Single edits to a minibinder against a GrpB family protein

The target is a GrpB family protein from Alphaproteobacteria.

Target sequence: MFDDFSMLTARIGDAAMPIELGAYTPLRDQQADALMAQVRLVLEDLVARIDHVGSTAVKTLPAKPKFHLDVILKNANHLGKAVSRLEAAEYAPLGFLYERDVFHLTCASRNMPEENGECVLQPAHRVCLCFPNALAPRRRAAFRDALATDGNLRRDYEALKRRLIAQDNQDWDAYSAGKTQFIETALRNLNRADLGFTDSV

Starting minibinder sequence: MSGLTLEEKRAIVKALENDEEVEDTPAVRDFIAEYADRKLDEKYPDPDSLKDPEDRRARNPENRYKNPKAGY

The predicted pose of the binder on its target:
């Protein structure tokens, strides 16, 4: 009994949320549009552009149920106001993570009230506040478009993601890092090596 | 950050607090990023409070500027 309790506690305490891909449905596009509209309403005049990026932006591509929005600010010095407004809208700031010109926030999935008292699920999403001319949102848009127009690339990317999950569906760092060379190769094949990653990762 | 004195940094903070524009240079962007992350770390010191493992890992200061992950 003591050993069984220890094993159970260790499994619960060690368990990470597994990485899982969900199938594409057209609902995904409606959810993305609603998320972009919400973020634009919160940020109003601070926003130059909002892009839906990542695998959820690519029809037919299986993806984690987590949306990514690139929000291009009109000016870098709007960052503080943008973060404050998003915090007031229940976004949690993550900080400048991988680029010094892209600030991340996260919002967990939540139920949103409708006019008739019903709720609709708002999916989990990441907002990336990007300074003007940041490379990362341009890279993400180019990769999204490549996947949208090249069915072979799209199938190869799905296969890569499934292979990474099969190796370890709880190692989120390995999953994320394993994509880097695929993305760089895709960009080079499009003559867009100028958008490649600049870090020494 | 190389290129900015303490006095220049203070002036940038004061301008931002007054909703005034500042020059948009690489040095100013680097300072804004460092300042914002320091303030964030002070306000939200515990990344383990986030439910999403990807977000917890990303919030850890030891992982800054290492691995491009979001939005692919």
């Amino acid at each position: 009994m003591f050993d069984d309790f220890s094993m159970l506690t260790a499994r619960i305490g060690d368990a990470a949320m597994p990485i899982e891909l969900g199938a594409y449905t057209p609902l995904r596009d409606q959810q993305a549009d609603a998320l972009m509209a919400q973020v634009r309403l919160v940020l109003e005049d601070l926003v130059a552009r909002i892009d839906h990026v990542g695998s959820t932006a690519v029809k037919t591509l299986p993806a984690k149920p987590k949306f990514h929005l690139d929000v291009i600010l009109k000016n870098a010095n709007h960052l503080g106001k943008a973060v404050s407004r998003l915090e007031a809208a229940e976004y949690a700031p993550l900080g400048f993570l991988y680029e010094r010109d892209v600030f991340h926030l996260t919002c967990a999935s939540r139920n949103m009230p409708e006019e008739n008292g019903e709720c609709v699920l708002q999916p989990a999403h990441r907002v990336c506040l990007c300074f003007p001319n940041a490379l990362a949102p341009r890279r993400r848009a180019a990769f999204r478009d490549a996947l949208a127009t090249d069915g072979n690339l799209r199938r190869d990317y799905e296969a890569l993601k499934r292979r990474l999950i099969a190796q370890d569906n709880q190692d989120w760092d390995a999953y994320s890092a394993g994509k880097t060379q695929f993305i760089e190769t895709a960009l080079r094949n499009l003559n867009r090596a100028d958008l490649g990653f600049t870090d020494s990762v | 950050m190389s290129g900015l004195t303490l006095e220049e940094k203070r002036a940038i903070v004061k301008a931002l607090e007054n909703d005034e524009e500042v020059e948009d240079t690489p040095a100013v962007r680097d300072f804004i990023a460092e300042y914002a992350d320091r303030k964030l770390d002070e306000k939200y010191p515990d990344p383990d409070s986030l439910k999403d493992p990807e977000d917890r890992r990303a919030r850890n200061p030891e992982n800054r500027y290492k691995n491009p992950k979001a939005g692919y």

All structures and binding outcomes here are computed predictions, untested by experiment.

Trial 1 changes binder tyrosine 65 to phenylalanine, and predicted binding is about the same. This loop residue keeps its backbone hydrogen bond to target Leu97 and trades contact with Phe96 for Glu99, suggesting that the hydroxyl is dispensable. The starting design remains the parent sequence, which only favorable edits replace.

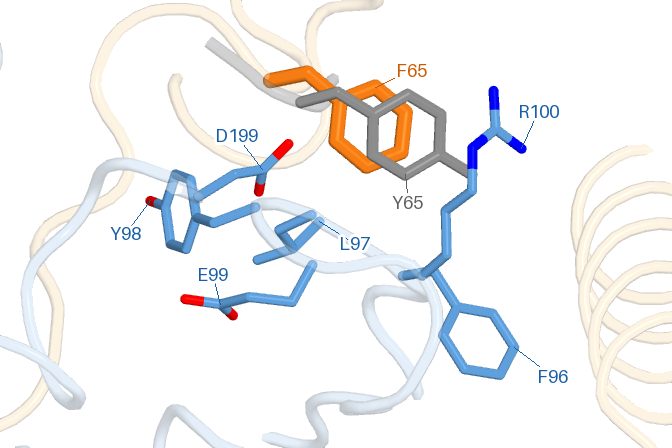
Binder tyrosine 65 (gray) to phenylalanine (orange), with target Phe96 through Arg100 in blue. In every panel, a dashed line is a polar contact in that particular model; the description keeps to bonds found in a majority of the models.

In trial 2, arginine 59 to proline in binder helix 3 is predicted to destabilize the complex. The residue leaves target Leu94 for Asp173, and nearby binder Glu54 and Arg57 lose salt bridges to target Lys66 and Asp173. Proline lacks a backbone amide hydrogen and may distort the helix presenting these charges.

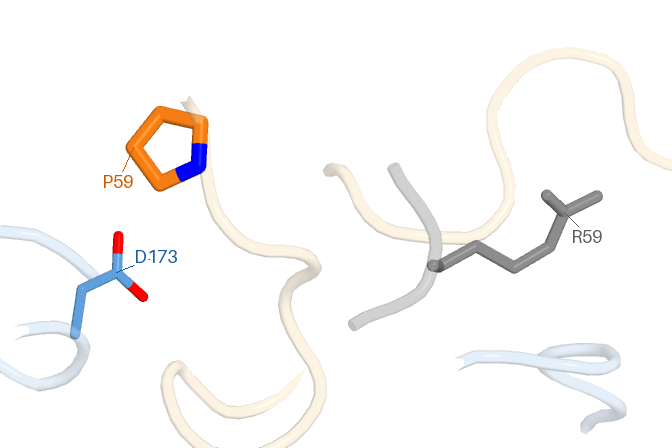
Arginine 59 to proline near target Asp173, with the old binder overlaid on the new pose.

Trial 3, proline 53 to valine in the same helix, is computed to be neutral. Both small nonpolar side chains rest against target Met17 and Trp172, so this patch does not appear to require the proline ring.

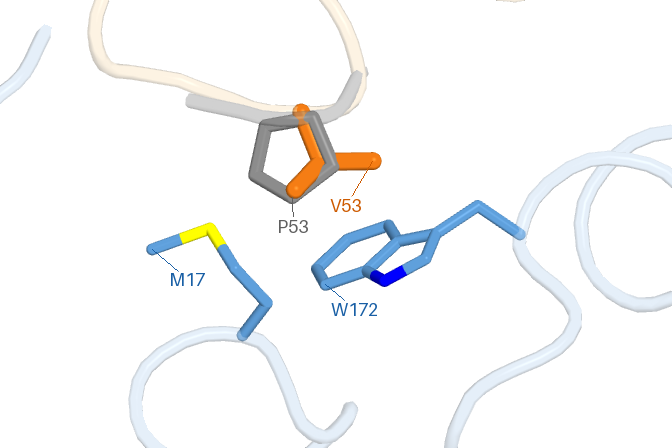
Proline 53 to valine beside target Met17 and Trp172.

Trial 4 converts binder tyrosine 65 to lysine, with little predicted effect. Lysine makes no persistent contact where tyrosine lay along target Phe96, Leu97, Tyr98 and Arg100. New contacts elsewhere, including binder Leu50 against target Leu94, may compensate.

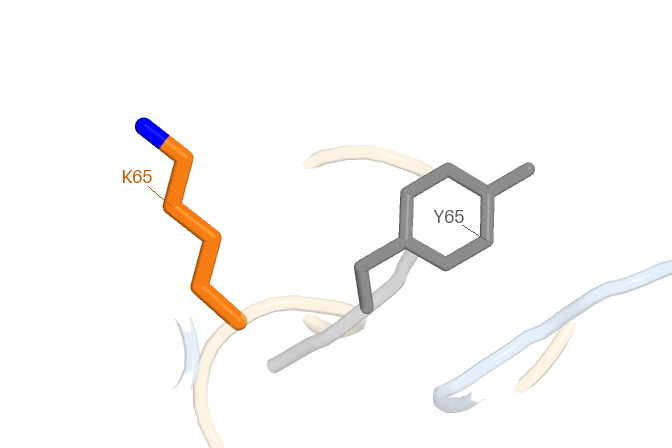
Tyrosine 65 to lysine, with the old binder overlaid on the new pose.

In trial 5, lysine 69 to methionine comes out level with the parent sequence in the prediction. Either side chain at this binder loop position touches target Ser176, which suggests that the positive charge contributes little.

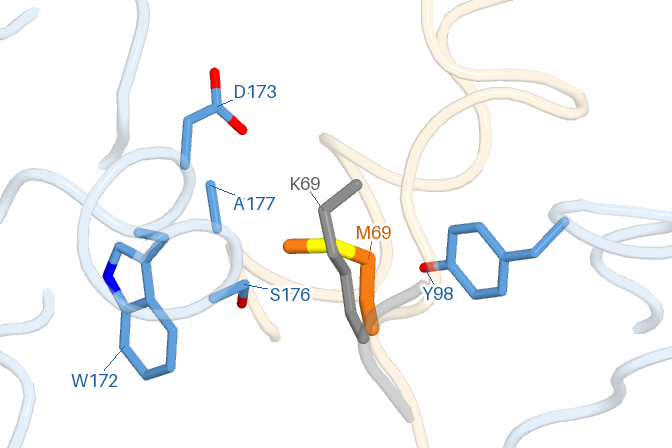
Lysine 69 to methionine near target Asp173, Ser176 and Ala177.

Trial 6 shortens binder glutamate 21 to aspartate and leaves predicted binding essentially unchanged. This loop residue only grazes the target, at Asn75 and Asn77 before and at Asn77 and His78 after, so probably little depends on its length.

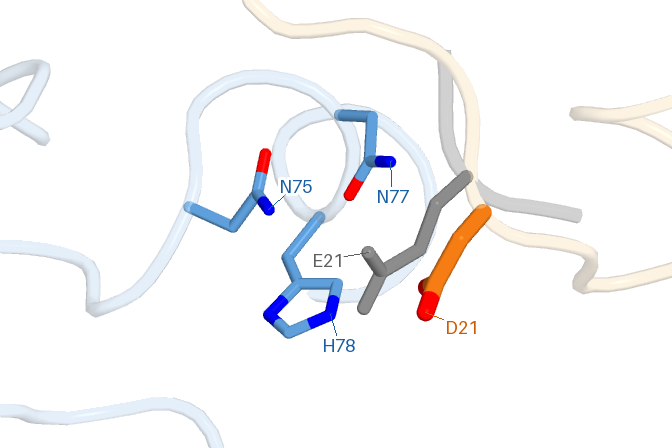
Glutamate 21 to aspartate near target Asn75, Asn77 and His78.

Trial 7, arginine 57 to asparagine in binder helix 3, brings neither a predicted gain nor a loss. A hydrogen bond replaces the salt bridge to target Asp173, which seems to accept a neutral polar partner.

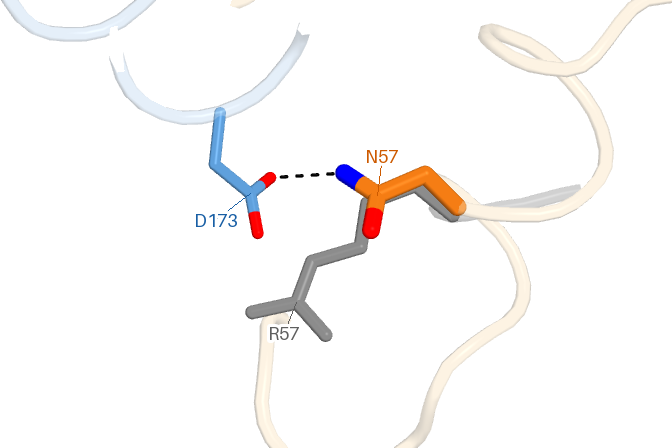
Arginine 57 to asparagine beside target Asp173.

In trial 8, tyrosine 72 to phenylalanine at the binder's C-terminus is computed to make little difference. Tyrosine hydrogen bonds to target Arg139 and lies against Arg140, Phe143, Ile183 and Phe197. Phenylalanine retains only Arg140 from that set and meets Val53, His68 and Cys128 instead. The alternative packing may offset the lost interactions.

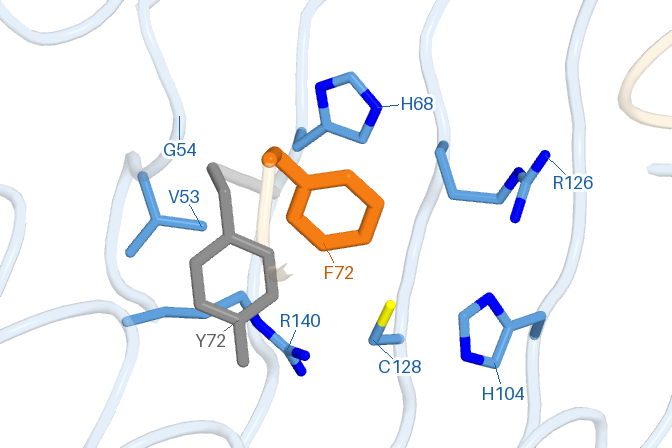
Tyrosine 72 to phenylalanine among target Val53, His68, Cys128 and Arg140.

Trial 9 changes binder aspartate 24 to leucine, and the design is predicted to bind more tightly. Aspartate in this loop scarcely reaches target Ala76, whereas leucine settles against it. A nonpolar side chain plausibly suits the alanine methyl group better than a carboxylate, which is costly to remove from water. Contacts also shift along binder helix 2, where Leu40 exchanges target Leu94 for Phe103. The edit enters the parent sequence.

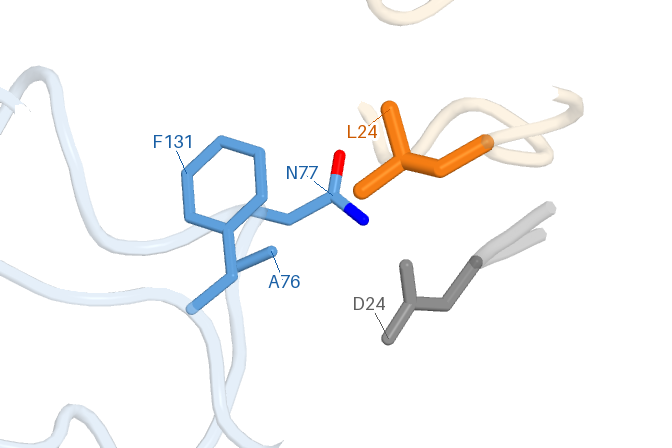
Aspartate 24 to leucine near target Ala76, Asn77 and Phe131.

Trial 10, asparagine 67 to tyrosine in the binder's terminal loop, roughly ties with the new parent sequence in the prediction. Asparagine touches target Phe197, but tyrosine finds no lasting partner. The binder shifts, and its Asp19 takes over from Val22 in hydrogen bonding to target Asn77, so the changes may balance.

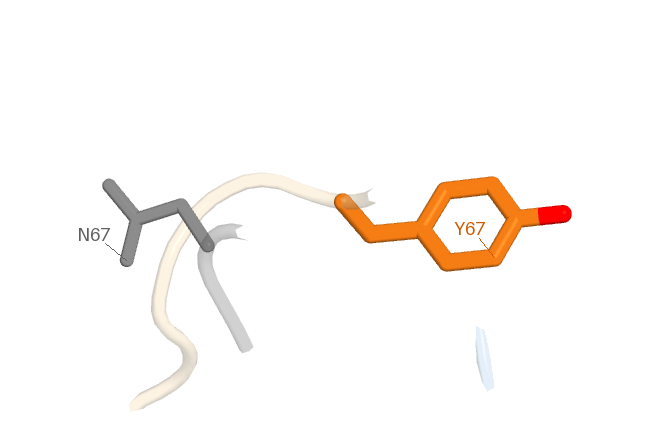
Asparagine 67 to tyrosine, with the old binder overlaid on the new pose.

In trial 11, arginine 29 to tyrosine in binder helix 2 is a predicted loss. Arginine lies against both target Arg100 and Phe131, while tyrosine keeps only Phe131. A rigid, neutral ring may span this site less well than a long, flexible, positively charged side chain.

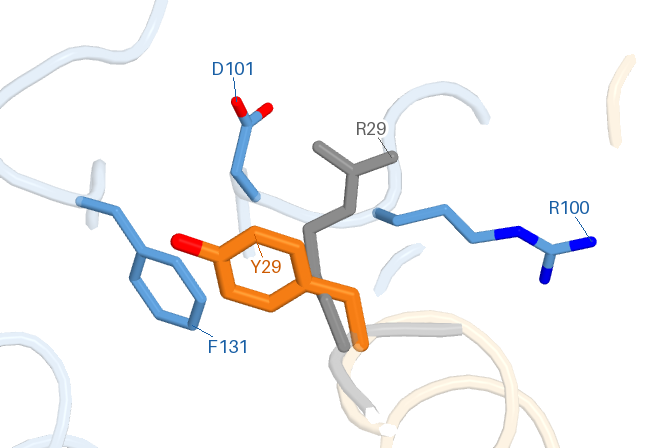
Arginine 29 to tyrosine near target Arg100, Asp101 and Phe131.

Trial 12, aspartate 37 to asparagine in the same helix, is computed to be favorable. Both residues touch target Phe96 and hydrogen bond to its backbone, but a neutral amide may be easier to bury beside the aromatic ring. Elsewhere, binder Leu40 returns from target Phe103 to Leu94, binder Asn67 meets target Ala177, and binder Glu34 loses its salt bridge to target Arg100, so the cause may not be purely local. Asn37 joins Leu24 in the parent sequence.

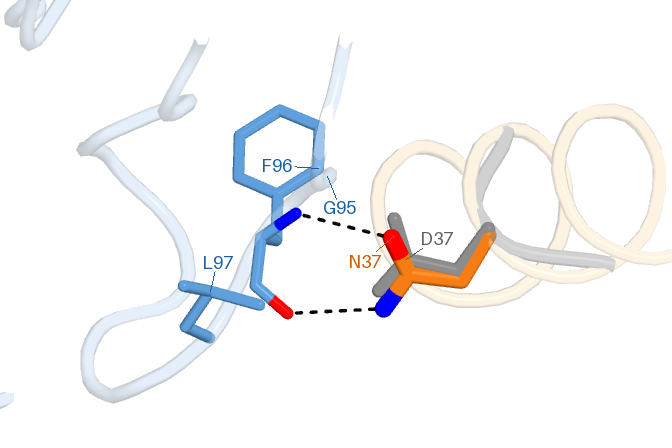
Aspartate 37 to asparagine beside target Gly95, Phe96 and Leu97.

Trial 13 changes binder arginine 29 to lysine, and predicted binding holds steady. Lysine keeps the contact with target Phe131 and exchanges Arg100 for a salt bridge to Asp101. That second interaction, which tyrosine lacks, may explain why lysine is tolerated. The parent sequence retains arginine.

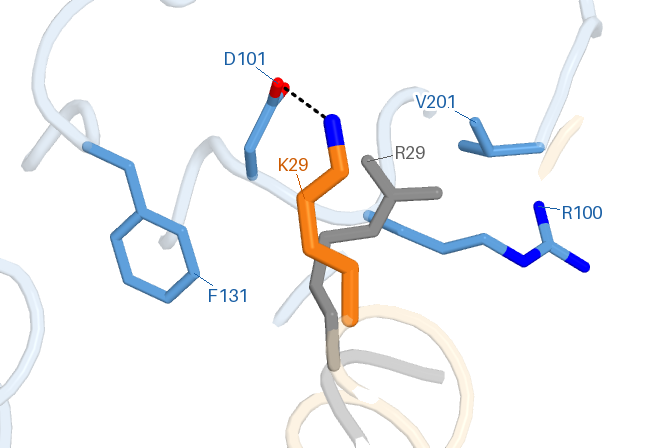
Arginine 29 to lysine near target Arg100, Asp101 and Phe131.

In trial 14, alanine 36 to valine in binder helix 2 has no appreciable predicted effect. Valine stays against target Phe96 and also reaches Phe103. There appears to be room for the branched side chain, although the added contact brings no computed benefit.

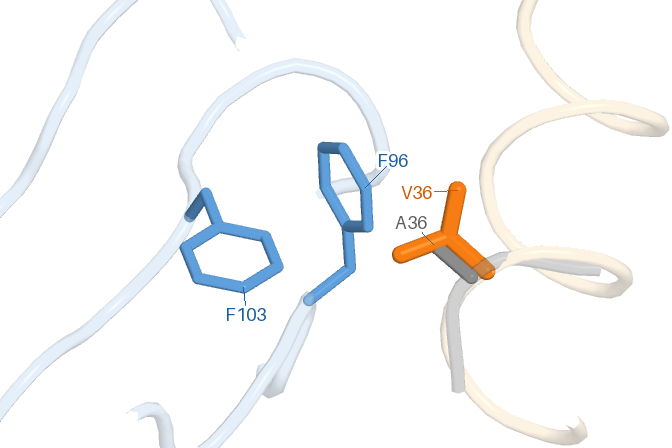
Alanine 36 to valine beside target Phe96 and Phe103.

Trial 15, alanine 33 to histidine one turn earlier in that helix, comes out behind in the prediction. Both residues touch target Phe96 and Arg100, so their own contacts do not explain the result. Binder Asp30 loses its packing against target Arg100, and binder Tyr65 its backbone hydrogen bond to target Leu97, hinting that the larger ring crowds its neighbors.

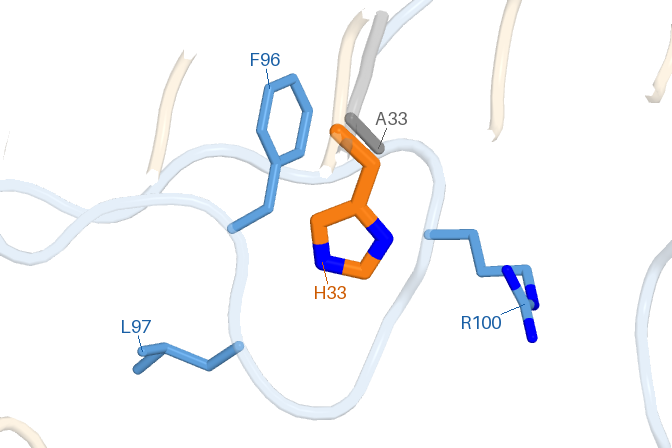
Alanine 33 to histidine near target Phe96, Leu97 and Arg100.

The best design carries aspartate 24 to leucine and aspartate 37 to asparagine. It shows a large predicted gain over the start, and its interface is modelled with confidence.

Final sequence: MSGLTLEEKRAIVKALENDEEVELTPAVRDFIAEYANRKLDEKYPDPDSLKDPEDRRARNPENRYKNPKAGY

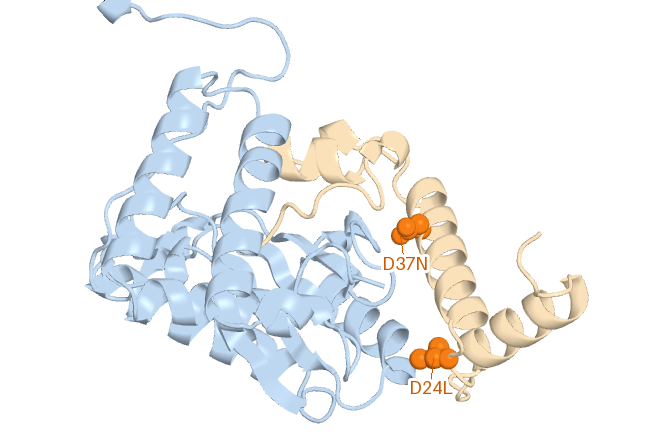
The final complex, with the target pale blue, the binder pale orange, and binder Leu24 and Asn37 as orange spheres.

Against this target, the predictions favor two uncharged replacements for aspartate: a nonpolar side chain at binder position 24, facing target Ala76, and a neutral amide at 37, bonded to the backbone of target Phe96. Along helix 2 they favor a small residue at 33 and a long, basic one at 29, while 36 accepts alanine or valine.

The rest of the modelled interface relies partly on positions that no trial edits. Binder Asp52, Glu54 and Asp55 pair with the basic patch of target Lys64, Lys66 and Arg126. Binder Leu40 covers target Pro93 and Leu94, and binder Lys43 and Tyr44 engage target Glu87. Binder positions 21, 53, 57, 65, 67, 69 and 72 tolerate the replacements tried without predicted gain. The predictions argue against proline at 59 within helix 3, tyrosine at 29, and the added bulk of histidine at 33.